User: The target is a GIY-YIG domain-containing protein: MTQTPTPSLWLVYMVCCHDGSLYTGITNDLSKRLLAHNAGTASRYTRSRLPVVLAYKESQPTRGKALQREAALKKMSRPQKDRLASPAKT

The starting nanobody, numbered sequentially along its chain, is: EVQLVESGGGLVKPGGSLRLSCAASGFTSIPNLMAWFRQAPGKEREFVSAIDELGSTLYADSVKGRFTISRDNAKNSLYLQMNSLRAEDTAVYYCAATVGFILRVLNEKGYEYWGQGTLVTVSS

Computed backbone of the complex, before any changes:
């Protein structure tokens, strides 16, 4: 059993586009990825719907897990996504 | 207790400028998203602008190019610089925030916390 798992910077995220639609992706550098979206160089989907703002993020231990989670999120209905409830706020 | 308090509203002539402030207190973490909404008399509350924790911004088409949203995470404050004001900008302006994640950034139902509003009147 390895004692030193690679620290993960991987995130699955959603951005809200200008038209209110959502784009789901993964990244290991959220600030850079959002700048790329808003510069029109990250995705054809968001390029036609700029600007975008961050609407959701969650950490994942690996890129592979982030990809799995991204796929799961893309299958969710809007009510199911709404249940991605806020972290505790106490 | 979380509180949002707007200030800076007032009476201004068309073409003028105002800067709105929203002081936030009681948050245990910085809000993921902060926004301005407005409600003109007899109309539904409408989205004006939002800014995320990384500084990315979104504007309603009716205010784009004239309004600038900003936030100061160290002071826990939200601002709206309003330039080239028009009569149709007359409304009560509300500060809104959430520490959770929301998927409905343009919808008022996505925000957990609200201020009481500050009135902006644009009149000759």
């Amino acid at each position: 059993m390895t004692q030193t798992p690679t620290p993960s910077l991987w995130l699955v995220y959603m951005v809200c586009c200008h038209d209110g639609s959502l784009y789901t992706g993964i990244t290991n550098d959220l600030s850079k990825r959002l700048l790329a979206h808003n510069a029109g160089t990250a995705s054809r989907y968001t390029r036609s719907r700029l600007p975008v703002v961050l609407a959701y993020k969650e950490s994942q231990p690996t890129r592979g897990k982030a990809l799995q989670r991204e796929a799961a999120l893309k299958k969710m209905s809007r009510p199911q996504k709404d249940r991605l409830a806020s972290p505790a706020k106490t | 207790e979380v509180q949002l308090v707007e200030s800076g509203g007032g009476l201004v002539k068309p073409g003028g400028s105002l800067r709105l402030s929203c002081a936030a207190s009681g948050f245990t973490s910085i809000p993921n998203l902060m926004a301005w909404f407005r409600q003109a008399p007899g109309k539904e509350r409408e989205f004006v602008s939002a800014i995320d924790e990384l500084g990315s911004t979104l504007y309603a088409d009716s205010v784009k190019g004239r309004f600038t949203i900003s936030r100061d995470n160290a002071k826990n404050s939200l601002y709206l610089q309003m330039n080239s004001l028009r009569a149709e900008d007359t409304a009560v302006y509300y500060c809104a925030a959430t520490v959770g994640f929301i998927l409905r950034v343009l919808n008022e139902k996505g925000y957990e916390y609200w201020g009481q509003g500050t009135l902006v009147t644009v009149s000759s």

Reply: All structures and binding outcomes here are computed predictions, not laboratory measurements.

User: The first design is L106R, in CDR3, where the binder's Leu106 rests against target Gly20. Would it bind more weakly than the starting sequence, or more strongly?

Reply: More strongly, the predictions say. Arg106 forms hydrogen bonds with both the backbone and the side chain of target His18. This loop probably suits a long hydrogen-bond donor better than a purely hydrophobic side chain. The design becomes the parent sequence, on which the next replacement is made.

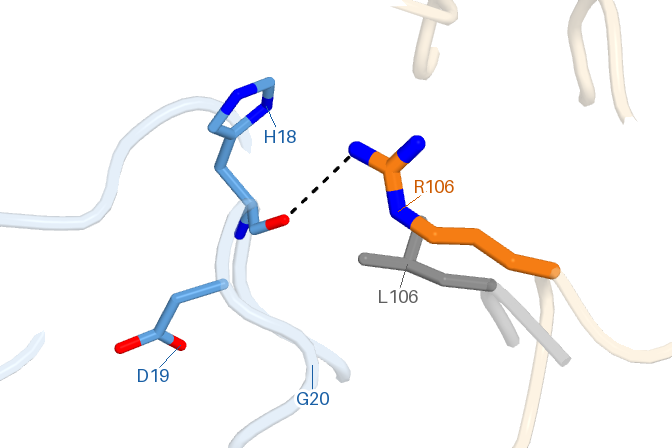
L106R beside target His18, Asp19 and Gly20, with the old side chain gray, the new one orange and the target's residues blue. These views use one predicted model apiece and draw its polar contacts as dashes; only those that persist from model to model count as bonds in the text.

User: Thr57 in CDR2 only grazes target Pro51, Val52 and Val53. I can only afford replacements that improve binding. Does T57A qualify?

Reply: It qualifies; predicted binding goes up. Ala57 still just brushes Pro51 and Val53, so the contacts don't explain the gain. T57A joins L106R in the parent sequence.

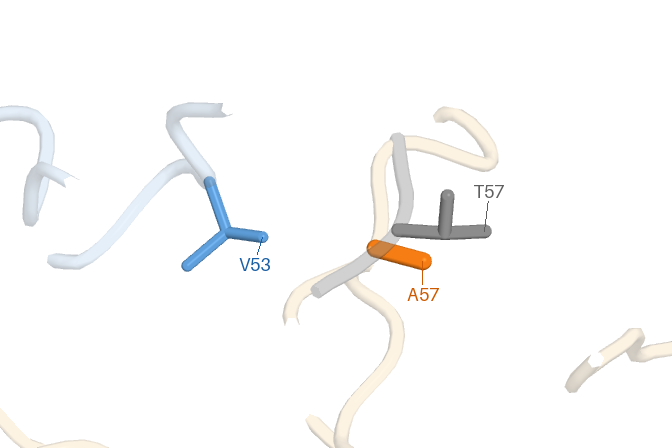
T57A next to target Val53.

User: Gly100 in CDR3 has no consistent contact with the target. Does G100F compromise recognition?

Reply: Yes, predicted recognition is badly compromised. The nanobody can no longer be placed reliably, so there are no new contacts to read. The ring may be hard to accommodate here, or it may alter the shape of the loop. Gly100 stays.

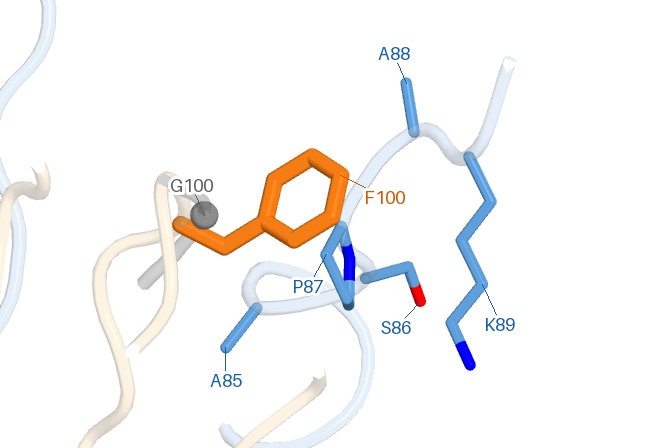
G100F laid onto the earlier design's pose, near target residues Ala85 to Lys89.

User: Next door, the binder's Phe101 lies against target Ala55, Tyr56, Lys57 and Ala85. Would F101N bind more weakly than the parent sequence, or more strongly?

Reply: More weakly, by prediction. Asn101 still touches Tyr56 and adds a hydrogen bond to the Lys57 backbone, but it leaves both alanines, and binder Arg104 stops packing against target Arg78. One hydrogen bond apparently cannot make up for the ring's broad nonpolar surface, so Phe101 is kept.

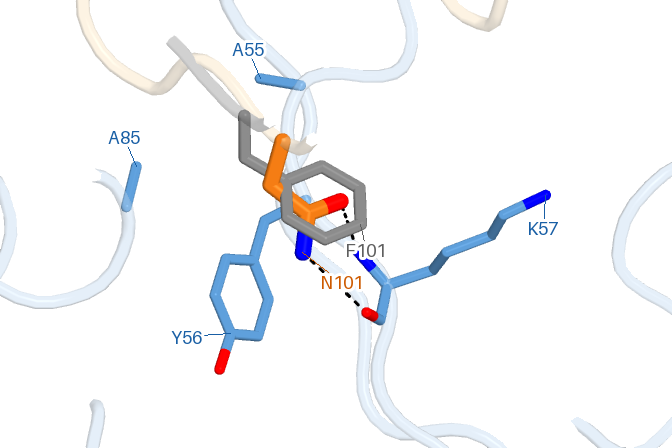
F101N among target Ala55, Tyr56, Lys57 and Ala85.

User: Leu58 in CDR2 sits on target Pro51 and Val53. Does L58Y earn a place on a budget reserved for better binders?

Reply: It doesn't; computed binding falls sharply, and no dependable bound arrangement emerges. This small hydrophobic patch may have room for leucine but not for a longer, rigid ring with a polar tip.

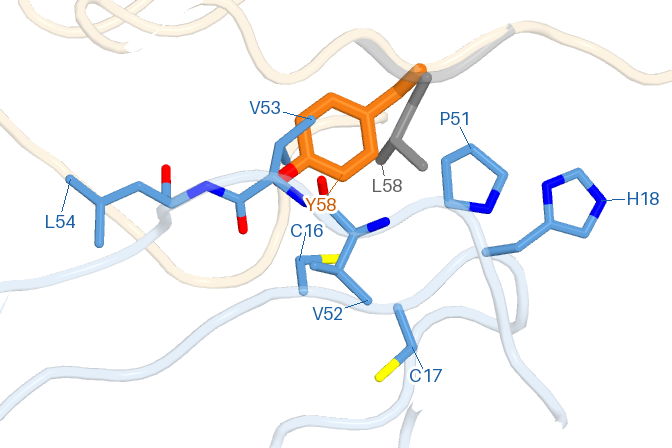
L58Y superimposed on the earlier design's pose, with target Cys16, His18, Pro51 and Val53.

User: Ser56 in CDR2 hydrogen-bonds to target Asn38 and touches target Val53. Does S56L compromise recognition?

Reply: Yes, severely in the predictions, which fail to settle on a position for the nanobody. A leucine side chain cannot hydrogen-bond to Asn38, and that is a plausible cause. The parent sequence is unchanged.

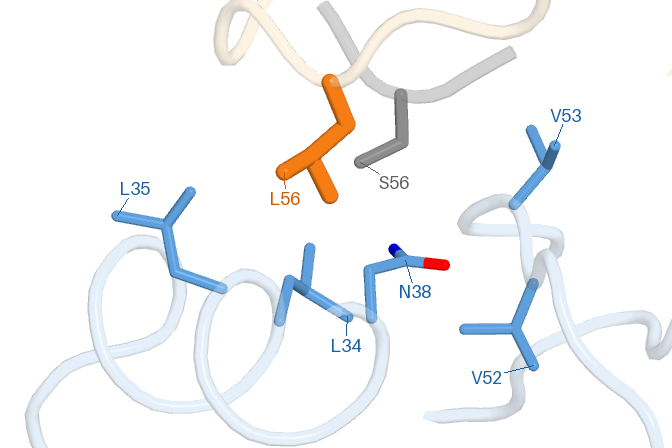
S56L near target Leu34, Asn38 and Val53.

User: In CDR1, Leu33 makes only glancing contact with the target's Leu54. Would L33M weaken binding or strengthen it?

Reply: It is expected to strengthen it. Met33 settles against target Val53, probably because its slim, flexible side chain reaches a hydrophobic surface that branched leucine misses. L33M is carried forward with T57A and L106R.

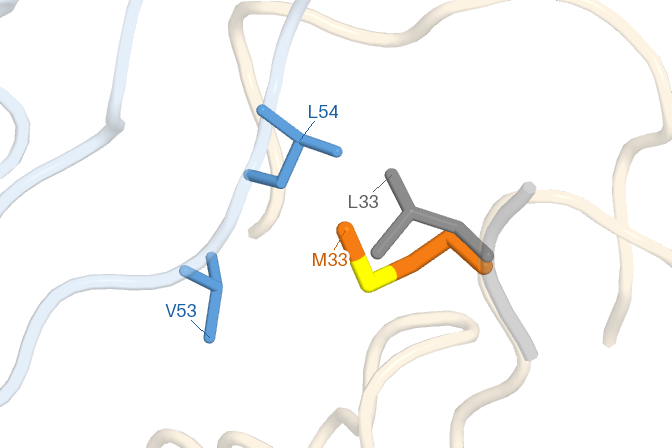
L33M beside target Val53 and Leu54.

User: Asp52 in CDR2 touches the target's Val53 and Leu54 and hydrogen-bonds to the backbone of that leucine. Does D52M qualify as an improvement?

Reply: It doesn't; predicted binding drops steeply, leaving no trustworthy complex to inspect. Methionine likely gives up the short backbone hydrogen bond while adding bulk where the two chains lie close. Asp52 remains.

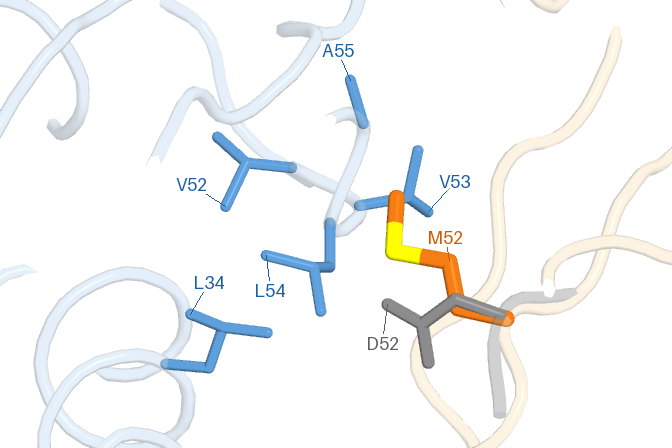
D52M laid onto the earlier design's pose, near target Leu34, Val53, Leu54 and Ala55.

User: The next design combines S56Q and G100R. The binder's Ser56 contacts target Asn38 and Val53, while its Gly100 has no steady partner. Does the pair compromise recognition?

Reply: No, modelled recognition improves. Gln56 keeps the Asn38 hydrogen bond and the Val53 contact, and also reaches target Leu34. Arg100 leans on target Pro87. Unlike leucine, glutamine offers extra length with a polar end, and arginine is more flexible and more at home in water than phenylalanine. Either could help, but the credit can't be divided. Both enter the parent sequence.

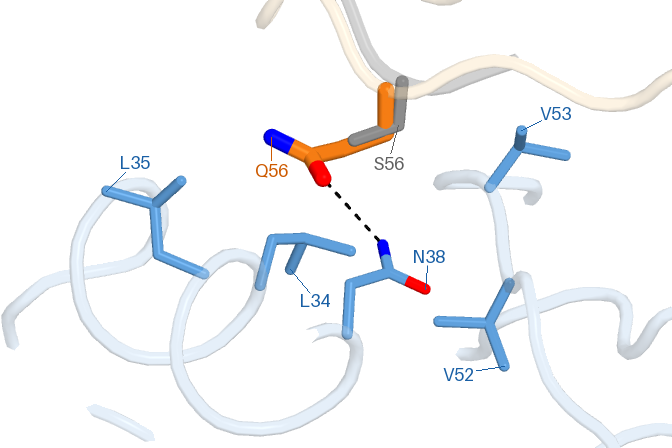
S56Q with target Leu34, Asn38 and Val53.

User: What about Q56P with R104N? Binder Gln56 touches target Leu34, Asn38 and Val53, and Arg104 in CDR3 forms a salt bridge with target Asp82, close to the like charge of target Arg78. Would binding be weaker or stronger?

Reply: Much weaker, according to the predictions. Pro56 keeps the nonpolar contacts but loses the Asn38 hydrogen bond, and Asn104 trades the salt bridge for a hydrogen bond to Arg78. Binder Leu54 gains contact with target Leu34, but the backbone hydrogen bond between binder Ile102 and target Ala55 disappears. Any of these losses could matter, and neither replacement is kept.

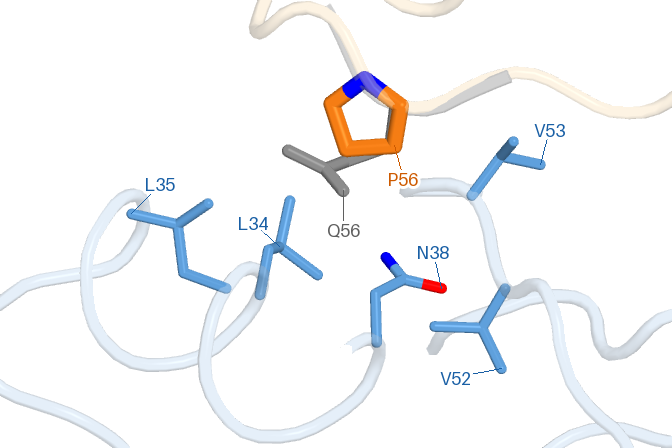
Q56P near target Leu34, Asn38 and Val53.

User: R104Y alone also changes the arginine paired with target Asp82. Is it worth paying for, if only better binding counts?

Reply: It isn't; computed binding goes down. Tyr104 lies against target Arg78 and Asp82 and hydrogen-bonds to both. Binder Leu54 and Phe101 also pick up target Leu34 and Ala55, respectively. The salt bridge seems to be worth more than these additions, even with a positive neighbor nearby.

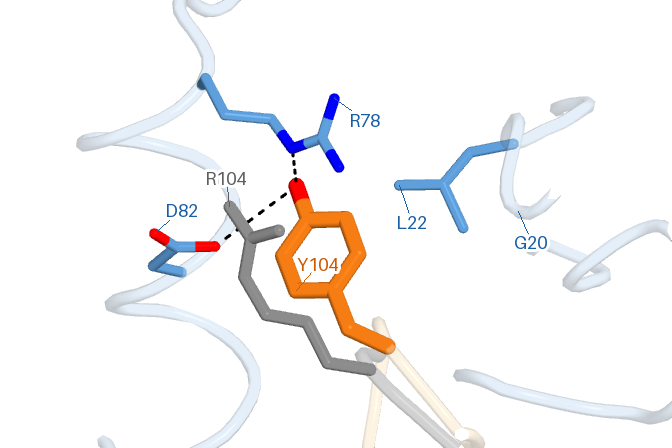
R104Y with target Gly20, Leu22, Arg78 and Asp82.

User: The binder's Arg100 rests on target Pro87. Does R100M compromise recognition?

Reply: Yes, predicted recognition suffers greatly, and the binding position becomes uncertain. Methionine is also long and flexible, so reach alone seems insufficient. Given the phenylalanine result, this position may disfavor hydrophobic side chains. Arg100 stays.

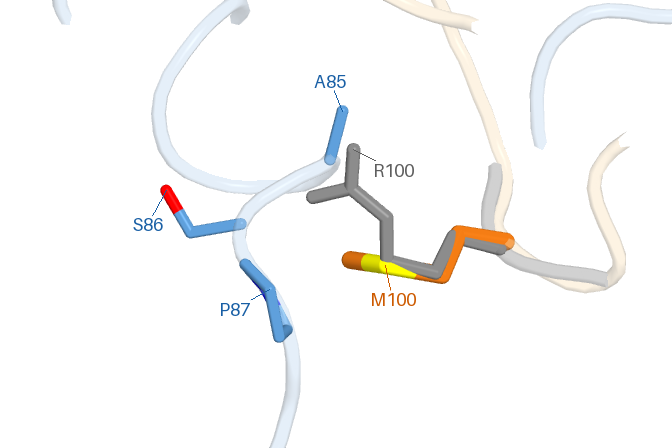
R100M overlaid on the earlier design's pose, beside target Ala85, Ser86 and Pro87.

User: Val105 in CDR3 nestles against target Cys16 and Val53. Would V105L bind more weakly than the parent sequence, or more strongly?

Reply: Weaker binding is expected. Leu105 touches the same two residues and binder Leu54 gains target Leu34, but binder Arg106 loses its hydrogen bond to the side chain of target His18. The extra carbon may nudge the neighboring part of CDR3 out of place.

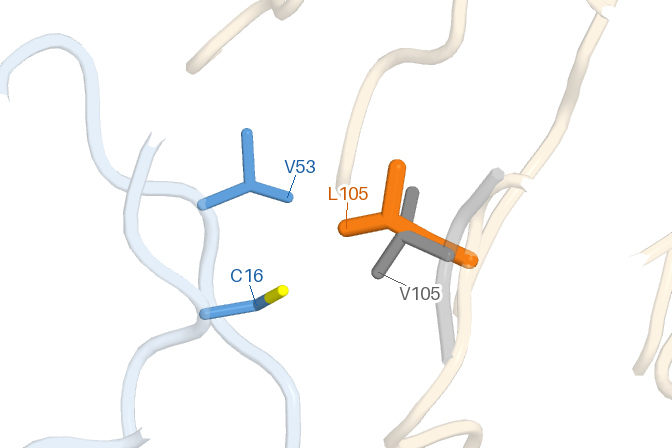
V105L against target Cys16 and Val53.

User: The binder's Met33 contacts target Val53. Does M33F make the cut for improved binding?

Reply: It doesn't; modelled binding falls a long way. Phe33 spreads across target Val53, Leu54 and Ala55, but binder Ile102 loses its backbone hydrogen bond to Ala55. The ring may wedge CDR3 away from the target strand, costing more than the added contact returns.

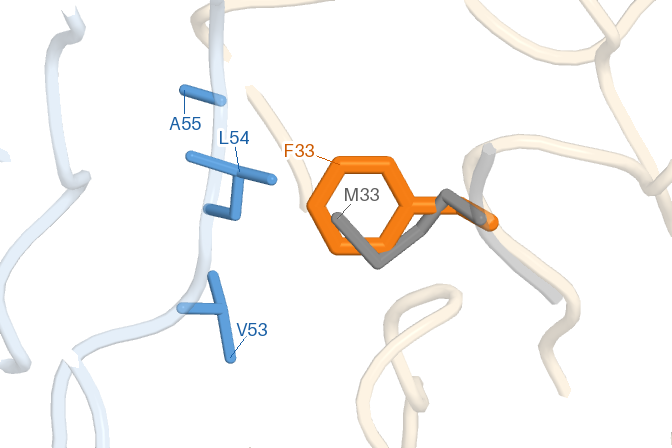
M33F beside target Val53, Leu54 and Ala55.

User: Leu103 in CDR3 is surrounded by target Met14, Leu22, Ala55, Lys81 and Ala85, and its backbone hydrogen-bonds to target Arg78. Does L103I compromise recognition?

Reply: Yes, recognition is predicted to decline. Ile103 retains Leu22, Lys81 and Ala85 but loses Met14, Ala55 and the hydrogen bond, although binder Leu54 gains target Leu34. Isoleucine branches closer to the backbone and probably fills this pocket less deeply.

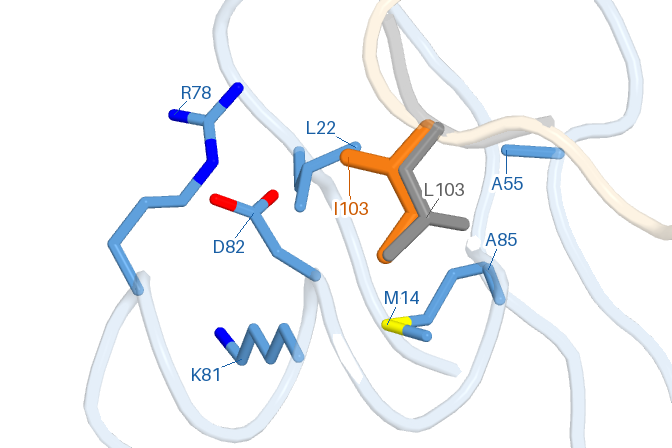
L103I among target Met14, Leu22, Ala55, Arg78, Lys81 and Ala85.

User: Now take Q56P by itself, replacing the glutamine that bonds to target Asn38 and touches Leu34 and Val53. Weaker or stronger?

Reply: Far weaker, as computed. Pro56 only skims target Asn38, Val52 and Val53. Like leucine, proline lacks a hydrogen-bonding side chain, and it may also distort CDR2. This replacement could account for the large drop when paired with R104N, whose own effect remains unknown.

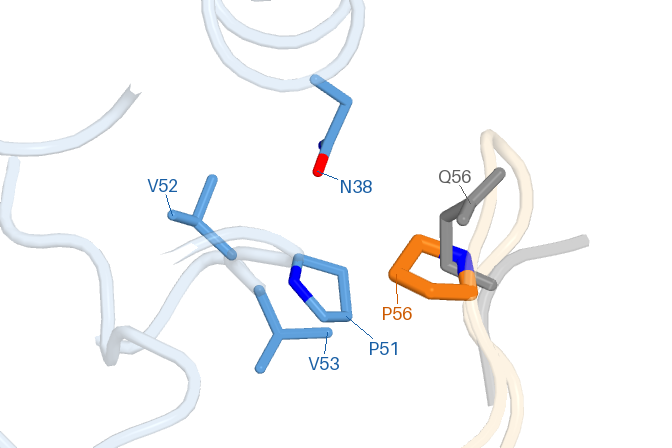
Q56P with the old binder laid onto the new pose, near target Asn38, Pro51, Val52 and Val53.

User: Ile102 in CDR3 pairs with target Ala55 through a backbone-to-backbone hydrogen bond. Does I102V qualify for my budget?

Reply: It doesn't; predicted binding is about flat. Val102 makes only faint contact with Ala55, and the hydrogen bond is no longer evident. The contacts don't explain why that costs so little here, which cautions against blaming the earlier drops on this bond alone. The parent sequence keeps Ile102.

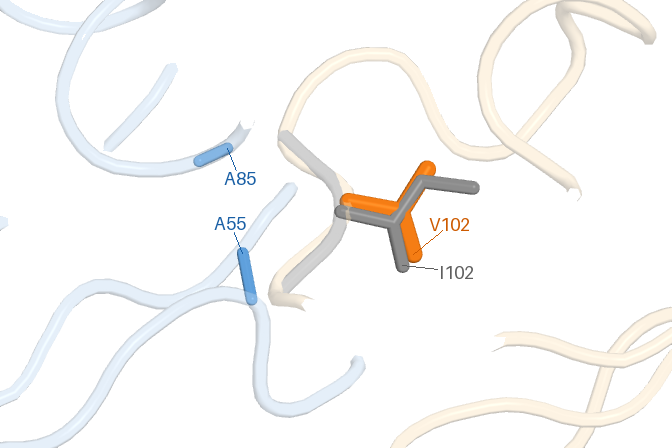
I102V with target Ala55 and Ala85.

User: Another design pairs L54I with L103Y. The binder's Leu54, in CDR2, touches target Leu30, and its Leu103 fills the pocket lined by target Met14, Leu22 and Ala55. Is recognition compromised?

Reply: Yes, heavily, in the predictions. Ile54 shifts to target Ser31 and Leu34. Tyr103 touches target Leu22, Arg78, Lys81 and Asp82 and hydrogen-bonds to Asp82, but loses Met14, Ala55, Ala85 and the bond to Arg78. Tyrosine may be too large and polar for the pocket, though L54I could share the blame.

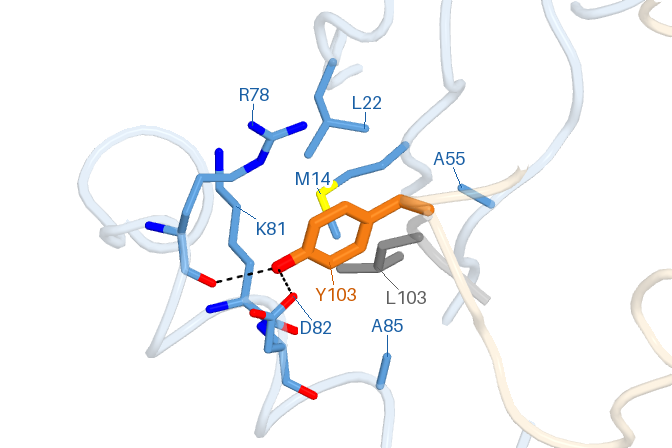
L103Y among target Met14, Leu22, Arg78, Lys81 and Asp82.

User: The binder's Arg106 hydrogen-bonds to the backbone and side chain of target His18. Would R106S bind more weakly or more strongly?

Reply: Much more weakly, by prediction, with no reliable placement on the target. Serine is polar but presumably too short to reach His18. Since leucine also fares worse than arginine, the position seems to need both length and hydrogen-bond donors.

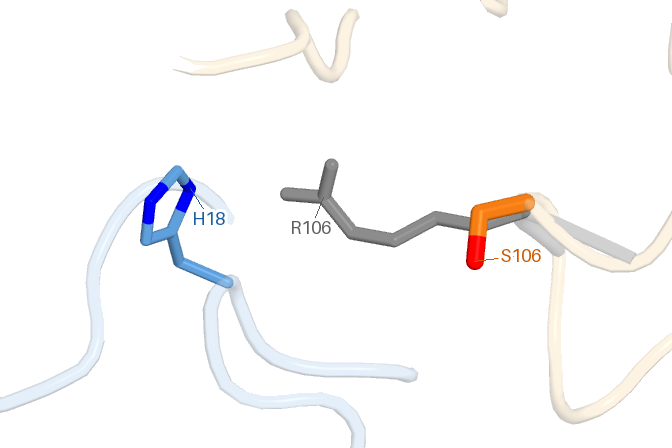
R106S laid onto the earlier design's pose, beside target His18.

User: Which design is best overall?

Reply: The one carrying L33M, S56Q, T57A, G100R and L106R. It is predicted to bind far better than the starting nanobody, and its interface is modelled with confidence.

Its sequence is: EVQLVESGGGLVKPGGSLRLSCAASGFTSIPNMMAWFRQAPGKEREFVSAIDELGQALYADSVKGRFTISRDNAKNSLYLQMNSLRAEDTAVYYCAATVRFILRVRNEKGYEYWGQGTLVTVSS

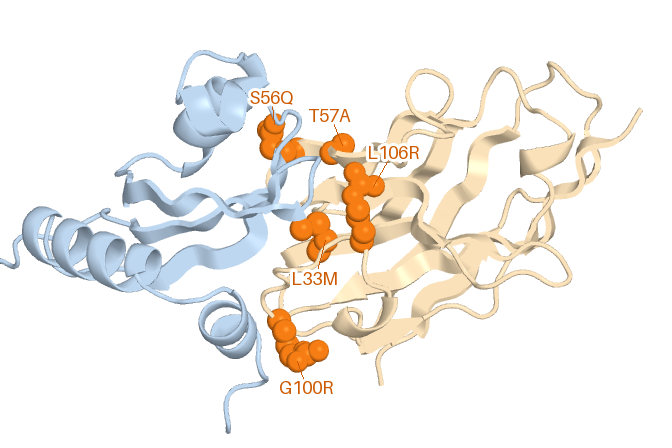
The whole final complex, with the target pale blue, the binder pale orange and the side chains that differ from the start as orange spheres.

User: What does this target want from a binder?

Reply: The predictions favor a closely fitted hydrophobic center on and around the target strand from Val52 to Lys57. In CDR3, that means an aromatic ring at 101, leucine at 103 for the pocket by target Met14 and Leu22, and compact valine at 105, while 102 accepts isoleucine or valine. Flexible Met33 and aliphatic Leu58 in the binder help cover target Val53. Alanine is preferred to threonine at binder position 57, for no evident reason.

Around that center, they favor polar side chains of suitable reach: binder Asp52 for the backbone of target Leu54, Gln56 for target Asn38, Arg104 for target Asp82, Arg106 for target His18 and Arg100 beside target Pro87. Binder Glu53 also pairs with target Lys57, and framework Asp61 with His18, though no replacement tests either.

They disfavor bulky rings at binder positions 33 and 58, hydrophobic replacements at 52, 56 and 100, giving up the salt bridge at 104, and a short side chain at 106. Even conservative changes at 103 and 105 lower predicted binding, and additional contacts do not by themselves make a better design.